# Tuning a nanobody against a DUF3298 protein

The target is a DUF3298 domain-containing protein from Bacillota.

Target sequence: MFFTKNETSVIKEEIIKKTLIDKDGKVLLHINIAYPVFILKDKDKLKSNAKPFYEKIAKNFLQFVESELLARAKKLLEREDFRPLGGVMRYTNSYENKHTLSIYTDISIYDGVNEQNQLRTAQVWNKEKGYIYSFSDIFNSGAKEYLLNLFAESGSSGILQQDEYKKCLKTFFAENNFFLTEKAFVFFYPAERLGGKQGVKVFFADIDALKEKKLFKISL

Starting nanobody, numbered sequentially along the chain: QVQLQESGGGLVQAGGSLRVSCAASGRISSFYLVAWFRQAPGKEREFLAAMNFEGITSYGDSVRGRFTISRDYAKNSVDLQLDGLRPEDTAVYYCAASRSLSWTSSPEEYGYWGQGTQVTVSS

Predicted starting complex, target first:
Amino acid sequence: MFFTKNETSVIKEEIIKKTLIDKDGKVLLHINIAYPVFILKDKDKLKSNAKPFYEKIAKNFLQFVESELLARAKKLLEREDFRPLGGVMRYTNSYENKHTLSIYTDISIYDGVNEQNQLRTAQVWNKEKGYIYSFSDIFNSGAKEYLLNLFAESGSSGILQQDEYKKCLKTFFAENNFFLTEKAFVFFYPAERLGGKQGVKVFFADIDALKEKKLFKISL
Amino acid sequence: QVQLQESGGGLVQAGGSLRVSCAASGRISSFYLVAWFRQAPGKEREFLAAMNFEGITSYGDSVRGRFTISRDYAKNSVDLQLDGLRPEDTAVYYCAASRSLSWTSSPEEYGYWGQGTQVTVSS
């Protein structure tokens, strides 16, 4: 995805990279966190709200890794099959124009038992007012039904029967689990909710198709 | 091993406000997801709100805009502010927690539960 060069709000990424060791030099835990850096201009509501938002998410994740995962690593250190635990956070600038900024964040955790657990979160920002759009701020009342039907047709599973797949799509639909790209709104589910393995399952809802059906109400 | 405890329930008149708190015997931050549910007599448990370890929130449709989930680091708690209360909000309010990264509104996906706190809204 490429942004127009006039709409870049994220100046650079901040990186927190740490390797935590025990007293004997054995590696317990790797930490690799990247989060977006915003440079504040006077009265810029996006940057005054987005900067602390992403700093807080990164701080909270760092605190979790340095407390909870570290404690777990110390308990597991004596096992023959011990591998260093890990916490990784990354973000992607998926869309930006004059009015809208879309960012999603991926977290991967190795907690000493599961190979990796993955979580995605996402925000679509109103740049002028400095708030995160809700689903209902963007989409009209008929949009959820259209989207669920679209996902059922385009994303049929290999494991689940079609009726069960449709039920899972409806049951596990999360109104906050979407981000924006140049051509599509992208909705996502934890893969295991749809009969998959670890990771994230994505569904593309074409902007031109949604516009033709008058299903969203923000200017892109 | 970790115990969850709700507090802050009580009697309040319609239109009033109440704050319920969920505390843990260990650190509540050890859970990836903390949620509030409620259960009225003869009803199933209803999802109200959740907050994950990053501080990101999700709300059930029936309470969006009236209830607010938040974290109190000093009290080691996850709280639910109940505003604009109605008689139909009368229920036992439960705190639940999960060590799964995946978001869920399904009660069976939560492995840790408090005892509940009664909220009663009079007309």

Every structure and effect on binding here is computed, a presumably reasonable guess from a structure prediction model rather than a measurement.

## L101V and E109Y

In the binder's CDR3, L101 rests against target I109, N117, Q118 and L119, while E109 forms a salt bridge with target R193. What happens if they become valine and tyrosine?

Result: The variant comes out behind in the prediction, and the starting design remains the current lead. No reliable pose emerges. The cost could lie in valine's shorter reach, the missing charge, or both.

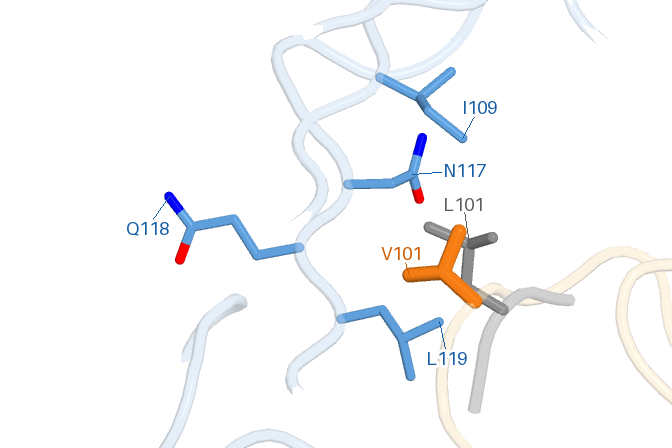
L101V, with the old side chain gray, the new one orange and target I109, N117, Q118 and L119 blue. The close-ups each come from a single predicted structure, whose polar contacts are dashed; the description keeps to bonds found in a majority of the models.

## S29H and I56Y

S29 in CDR1 hydrogen-bonds to target E68, and I56 in CDR2 touches target I57 and T121. How do the rings of histidine and tyrosine fare here?

Result: The calculation strongly disfavors the pair and cannot place the binder with confidence. Either ring might crowd its site.

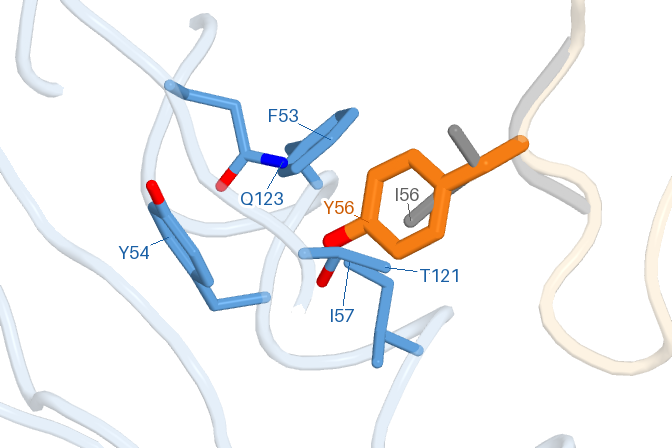
I56Y, laid onto the starting pose, near target F53, I57 and T121.

## R27Y and Y32T

Within CDR1, R27 pairs with the charge of target E68, and Y32 lies against target F64 and I109. What if tyrosine replaces the first and threonine the second?

Result: The modelled interaction gets much weaker, and the pose is uncertain. Removing a salt bridge and an aromatic contact together may leave this loop poorly anchored.

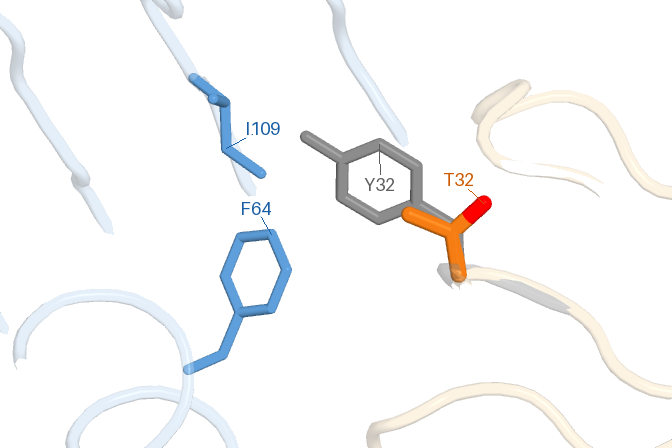
Y32T, overlaid on the starting pose, beside target F64 and I109.

## I56T

Return to binder I56, against target I57 and T121. What does threonine, similarly branched but smaller and polar, do in its place?

Result: This single mutation is predicted to diminish binding sharply, leaving no dependable pose. The likely lesson is that target I57 needs a sizeable nonpolar partner.

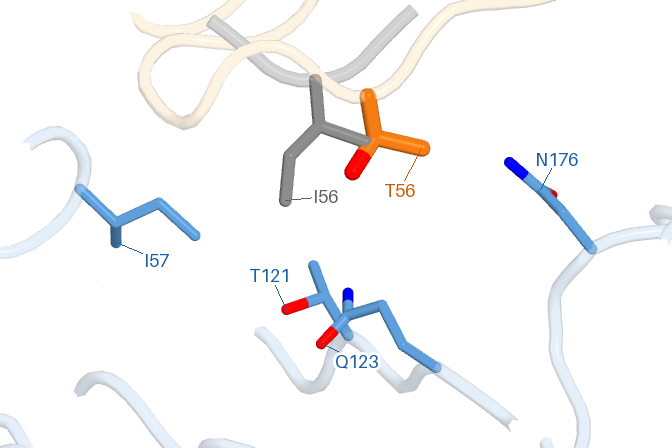
I56T among target I57, T121, Q123 and N176.

## F53Y and I56K

Binder F53, in CDR2, contacts target F61, F64, I107 and L119, while binder I56 meets target I57 and T121. What follows from a hydroxyl on the first and a lysine at the second?

Result: The combination is computed to be highly unfavorable, with no settled pose. Burying a hydroxyl or a charge among nonpolar groups costs its bonds to water, so either mutation could be responsible.

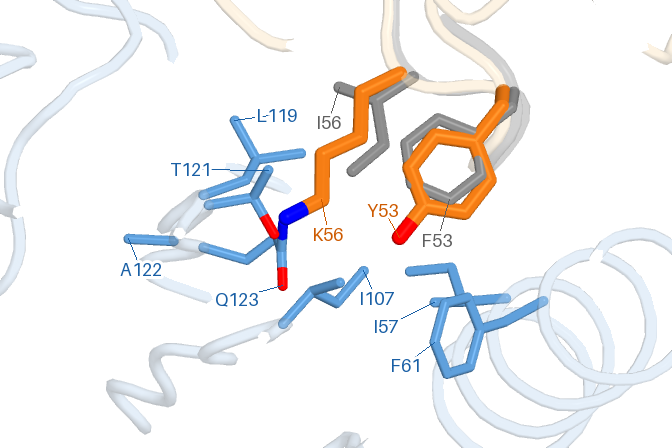
F53Y and I56K, superimposed on the starting pose, near target I57, F61, I107, L119 and T121.

## S30G

S30 in CDR1 leans on target E68. How does the design respond when glycine removes this small side chain?

Result: It falls far behind in the prediction, and its placement is unclear. Beyond losing a contact, glycine may make the loop too flexible to hold its shape.

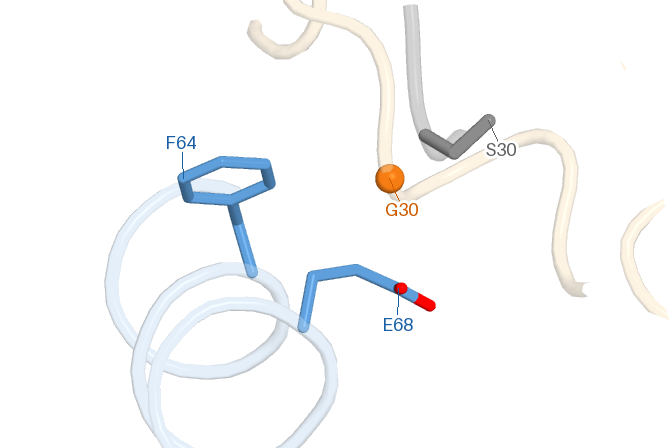
S30G beside target F64 and E68.

## F53V

Consider again the ring of binder F53, among target F61, F64, I107 and L119. What happens with valine, still nonpolar but much smaller?

Result: F53V is predicted to boost binding, and this variant becomes the current lead. V53 touches only target F64. Elsewhere, binder R27 and S29 settle against target E68, and binder Y32 gains a hydrogen bond to target D111.

Binder T57 loses its backbone hydrogen bond to target N176, and target E175 loses both a salt bridge with binder R64 and a like-charge encounter with binder D61. The smaller side chain may let the whole nanobody sit differently.

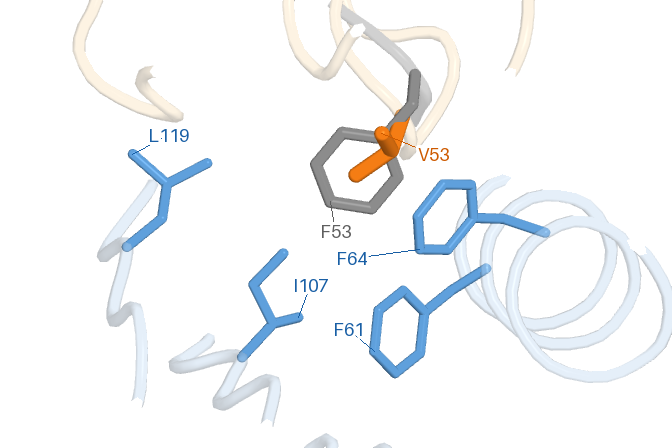
F53V facing target F61, F64, I107 and L119.

## Y32R and E54L

Binder Y32 now touches target F64 and hydrogen-bonds to D111. E54 in CDR2 lies against target I57, M89 and I107, with a backbone hydrogen bond to N60. How do arginine at 32 and leucine at 54 compare?

Result: The modelled interaction gets stronger, and both mutations join the current lead. R32 stays against target F64 and forms a salt bridge with D111. L54 keeps the backbone bond and contacts target I57, F61, I107 and L119, while binder S102 gains a backbone hydrogen bond to target R193.

Pairing opposite charges and taking a carboxylate off a greasy patch both plausibly help, but their shares cannot be separated.

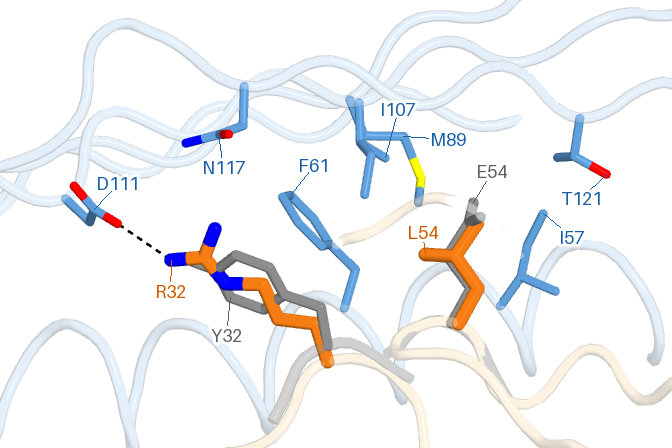
E54L and Y32R with target I57, F61, I107 and D111.

## V53R

Binder V53 has a single partner, target F64. What does a long, charged arginine do there?

Result: The variant is heavily disfavored by the calculation, and no convincing pose appears. Arginine probably brings too much bulk and charge to a nonpolar site where valine outdoes phenylalanine.

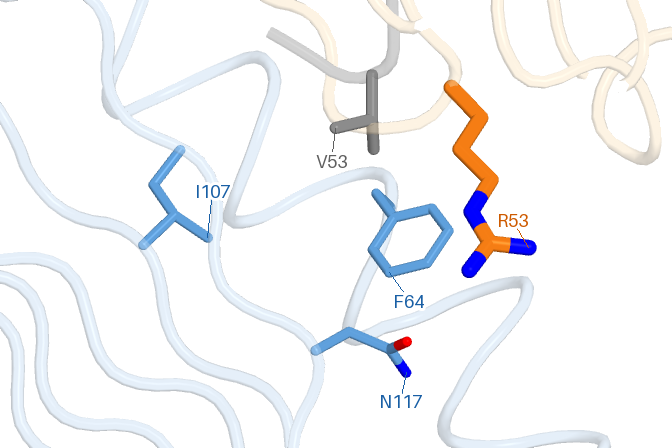
V53R near target F64, I107 and N117.

## L54F

Binder L54 nestles among target I57, F61, I107 and L119. What if it becomes the larger, aromatic phenylalanine?

Result: Predicted binding is greatly diminished. F54 keeps the backbone bond to target N60 and reaches F64 and I109, but leaves I57. Although binder S58 gains a hydrogen bond to target N176, binder R32 loses target F64 and D111, and binder S29 no longer presses on target E68. The ring seems to win its contacts at CDR1's expense.

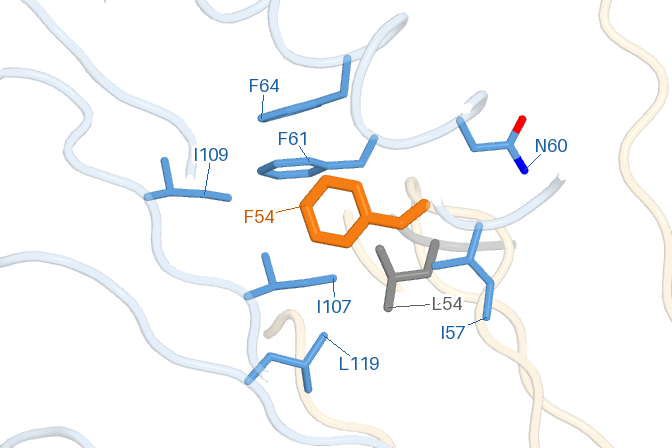
L54F surrounded by target I57, N60, F61, F64, I107, I109 and L119.

## L54R and S100Y

Binder L54 occupies that same nonpolar patch, whereas S100 in CDR3 only grazes target E192. What comes of arginine at 54 and tyrosine at 100?

Result: This pair comes out far behind the current lead in the prediction, without a trustworthy pose. A buried charge at 54 is a reasonable suspect, though the tyrosine may contribute.

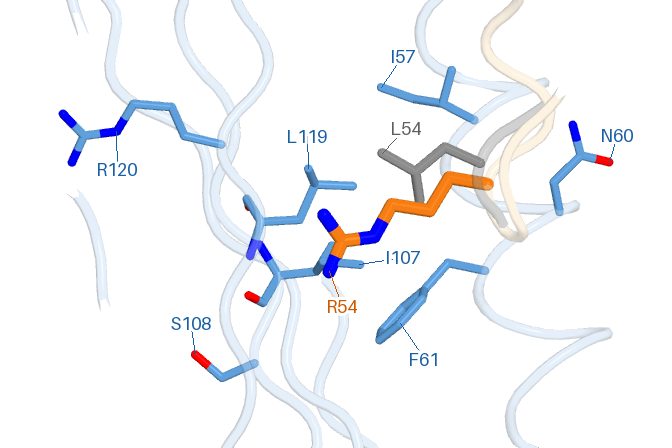
L54R, laid onto the current lead's pose, among target I57, F61, I107 and L119.

## R99K and S102W

In CDR3, R99 makes no consistent target contact. Binder S102 touches target P190, hydrogen-bonds to E192 and has a backbone bond to R193. How do lysine at 99 and tryptophan at 102 fare?

Result: The calculation favors the variant, which becomes the current lead. W102 spreads across target Q118, L119, R120, F188, Y189, P190 and V200. It gives up the bond to target E192, keeps the one to R193 and hydrogen-bonds to the backbone of Q118. Binder W103 adds a backbone bond to target R193.

K99 still has no steady partner, so tryptophan filling space beyond serine's reach is the likelier explanation, although neither mutation is tested alone.

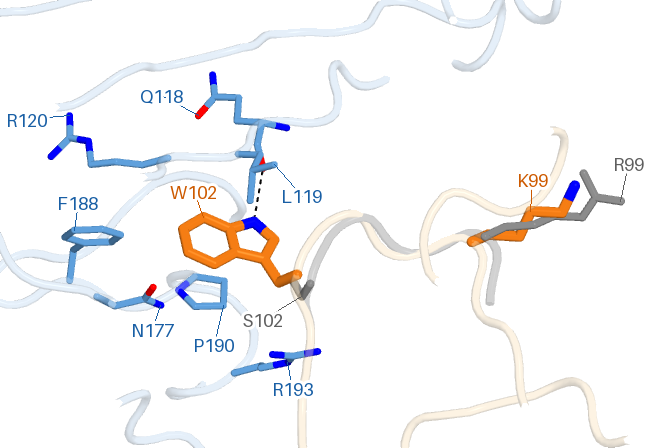
S102W and R99K with target Q118, L119, R120, F188, P190 and R193.

## S29R and L54R

Binder S29 touches and hydrogen-bonds to target E68, and binder L54 contacts target I57, F61, I107 and L119. What if both become arginine?

Result: The modelled interaction gets far weaker, and the pose is unresolved. R29 could in principle pair with target E68, but both variants carrying L54R fare badly, suggesting that the nonpolar patch resists this charge.

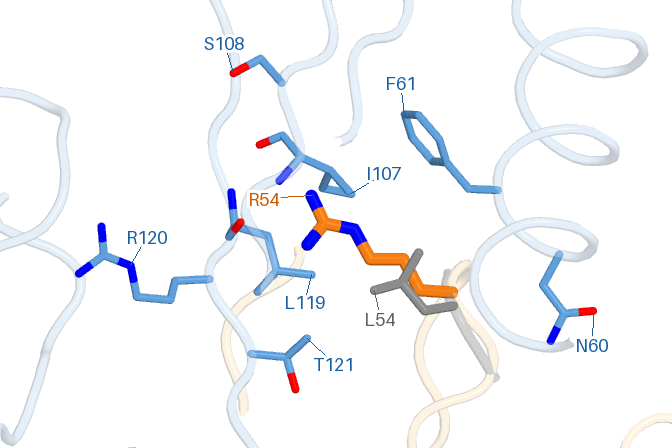
L54R, overlaid on the current lead's pose, near target N60, F61, I107 and L119.

## L101M

Binder L101 still lies along target I109, N117, Q118 and L119. Does the longer, more flexible methionine make a difference?

Result: The two designs come out about level in the prediction, so the current lead keeps leucine. M101 retains all those partners and adds target I107. Its flexibility may offset the added contact.

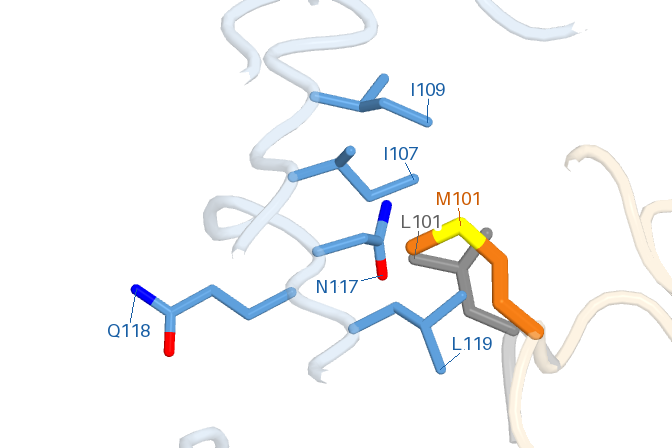
L101M against target I107, I109, N117, Q118 and L119.

## I56F

Binder I56 now touches the target's F53, I57 and T121. What happens when phenylalanine offers them a nonpolar ring?

Result: The mutation is computed to be strongly unfavorable and is not kept. F56 has the same partners, and binder L101 even gains target I107, so the contacts do not explain the drop.

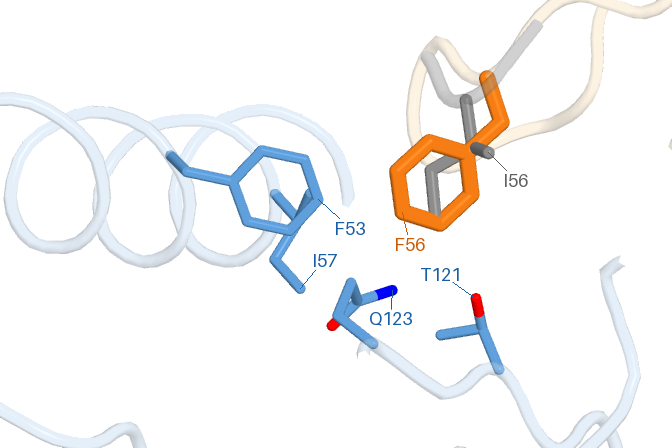
I56F beside target F53, I57, T121 and Q123.

## The design with Y32R, F53V, E54L, R99K and S102W

The best design overall carries these five mutations and comes out far ahead of the start in the prediction, with a confidently modelled interface.

Final sequence: QVQLQESGGGLVQAGGSLRVSCAASGRISSFRLVAWFRQAPGKEREFLAAMNVLGITSYGDSVRGRFTISRDYAKNSVDLQLDGLRPEDTAVYYCAASKSLWWTSSPEEYGYWGQGTQVTVSS

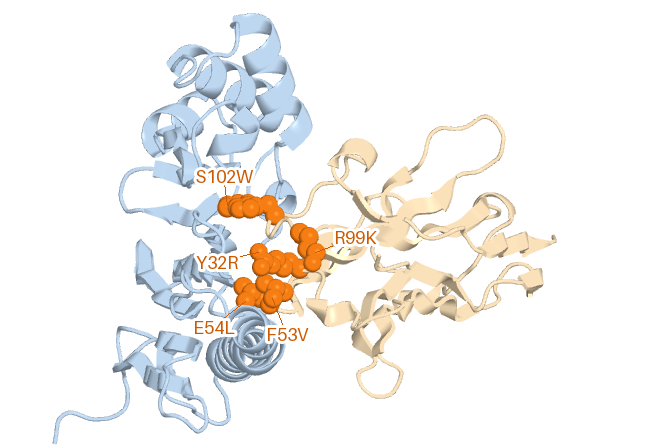
The whole final complex, with the target pale blue, the binder pale orange and side chains that differ from the start as orange spheres.

What, then, does this target want? In CDR2, the predictions favor nonpolar side chains of modest size: valine at 53 against target F64, leucine at 54 among target I57, F61, I107 and L119, and isoleucine at 56 against target F53, I57 and T121. In CDR3, they accept leucine or methionine at 101 and favor the design with tryptophan at 102, reaching from target Q118 to F188 and P190.

In CDR1, the favored design supplies partners for acidic residues: binder R27 and S29 engage target E68, and binder R32 pairs with target D111.

The predictions argue against aromatic rings at binder positions 53, 54 and 56, arginine at 53, threonine at 56 and glycine at 30. Charges at 54 and 56 also look unwelcome, though that evidence comes from paired mutations. Overall, they favor matching each site's size and polarity over simply adding contacts.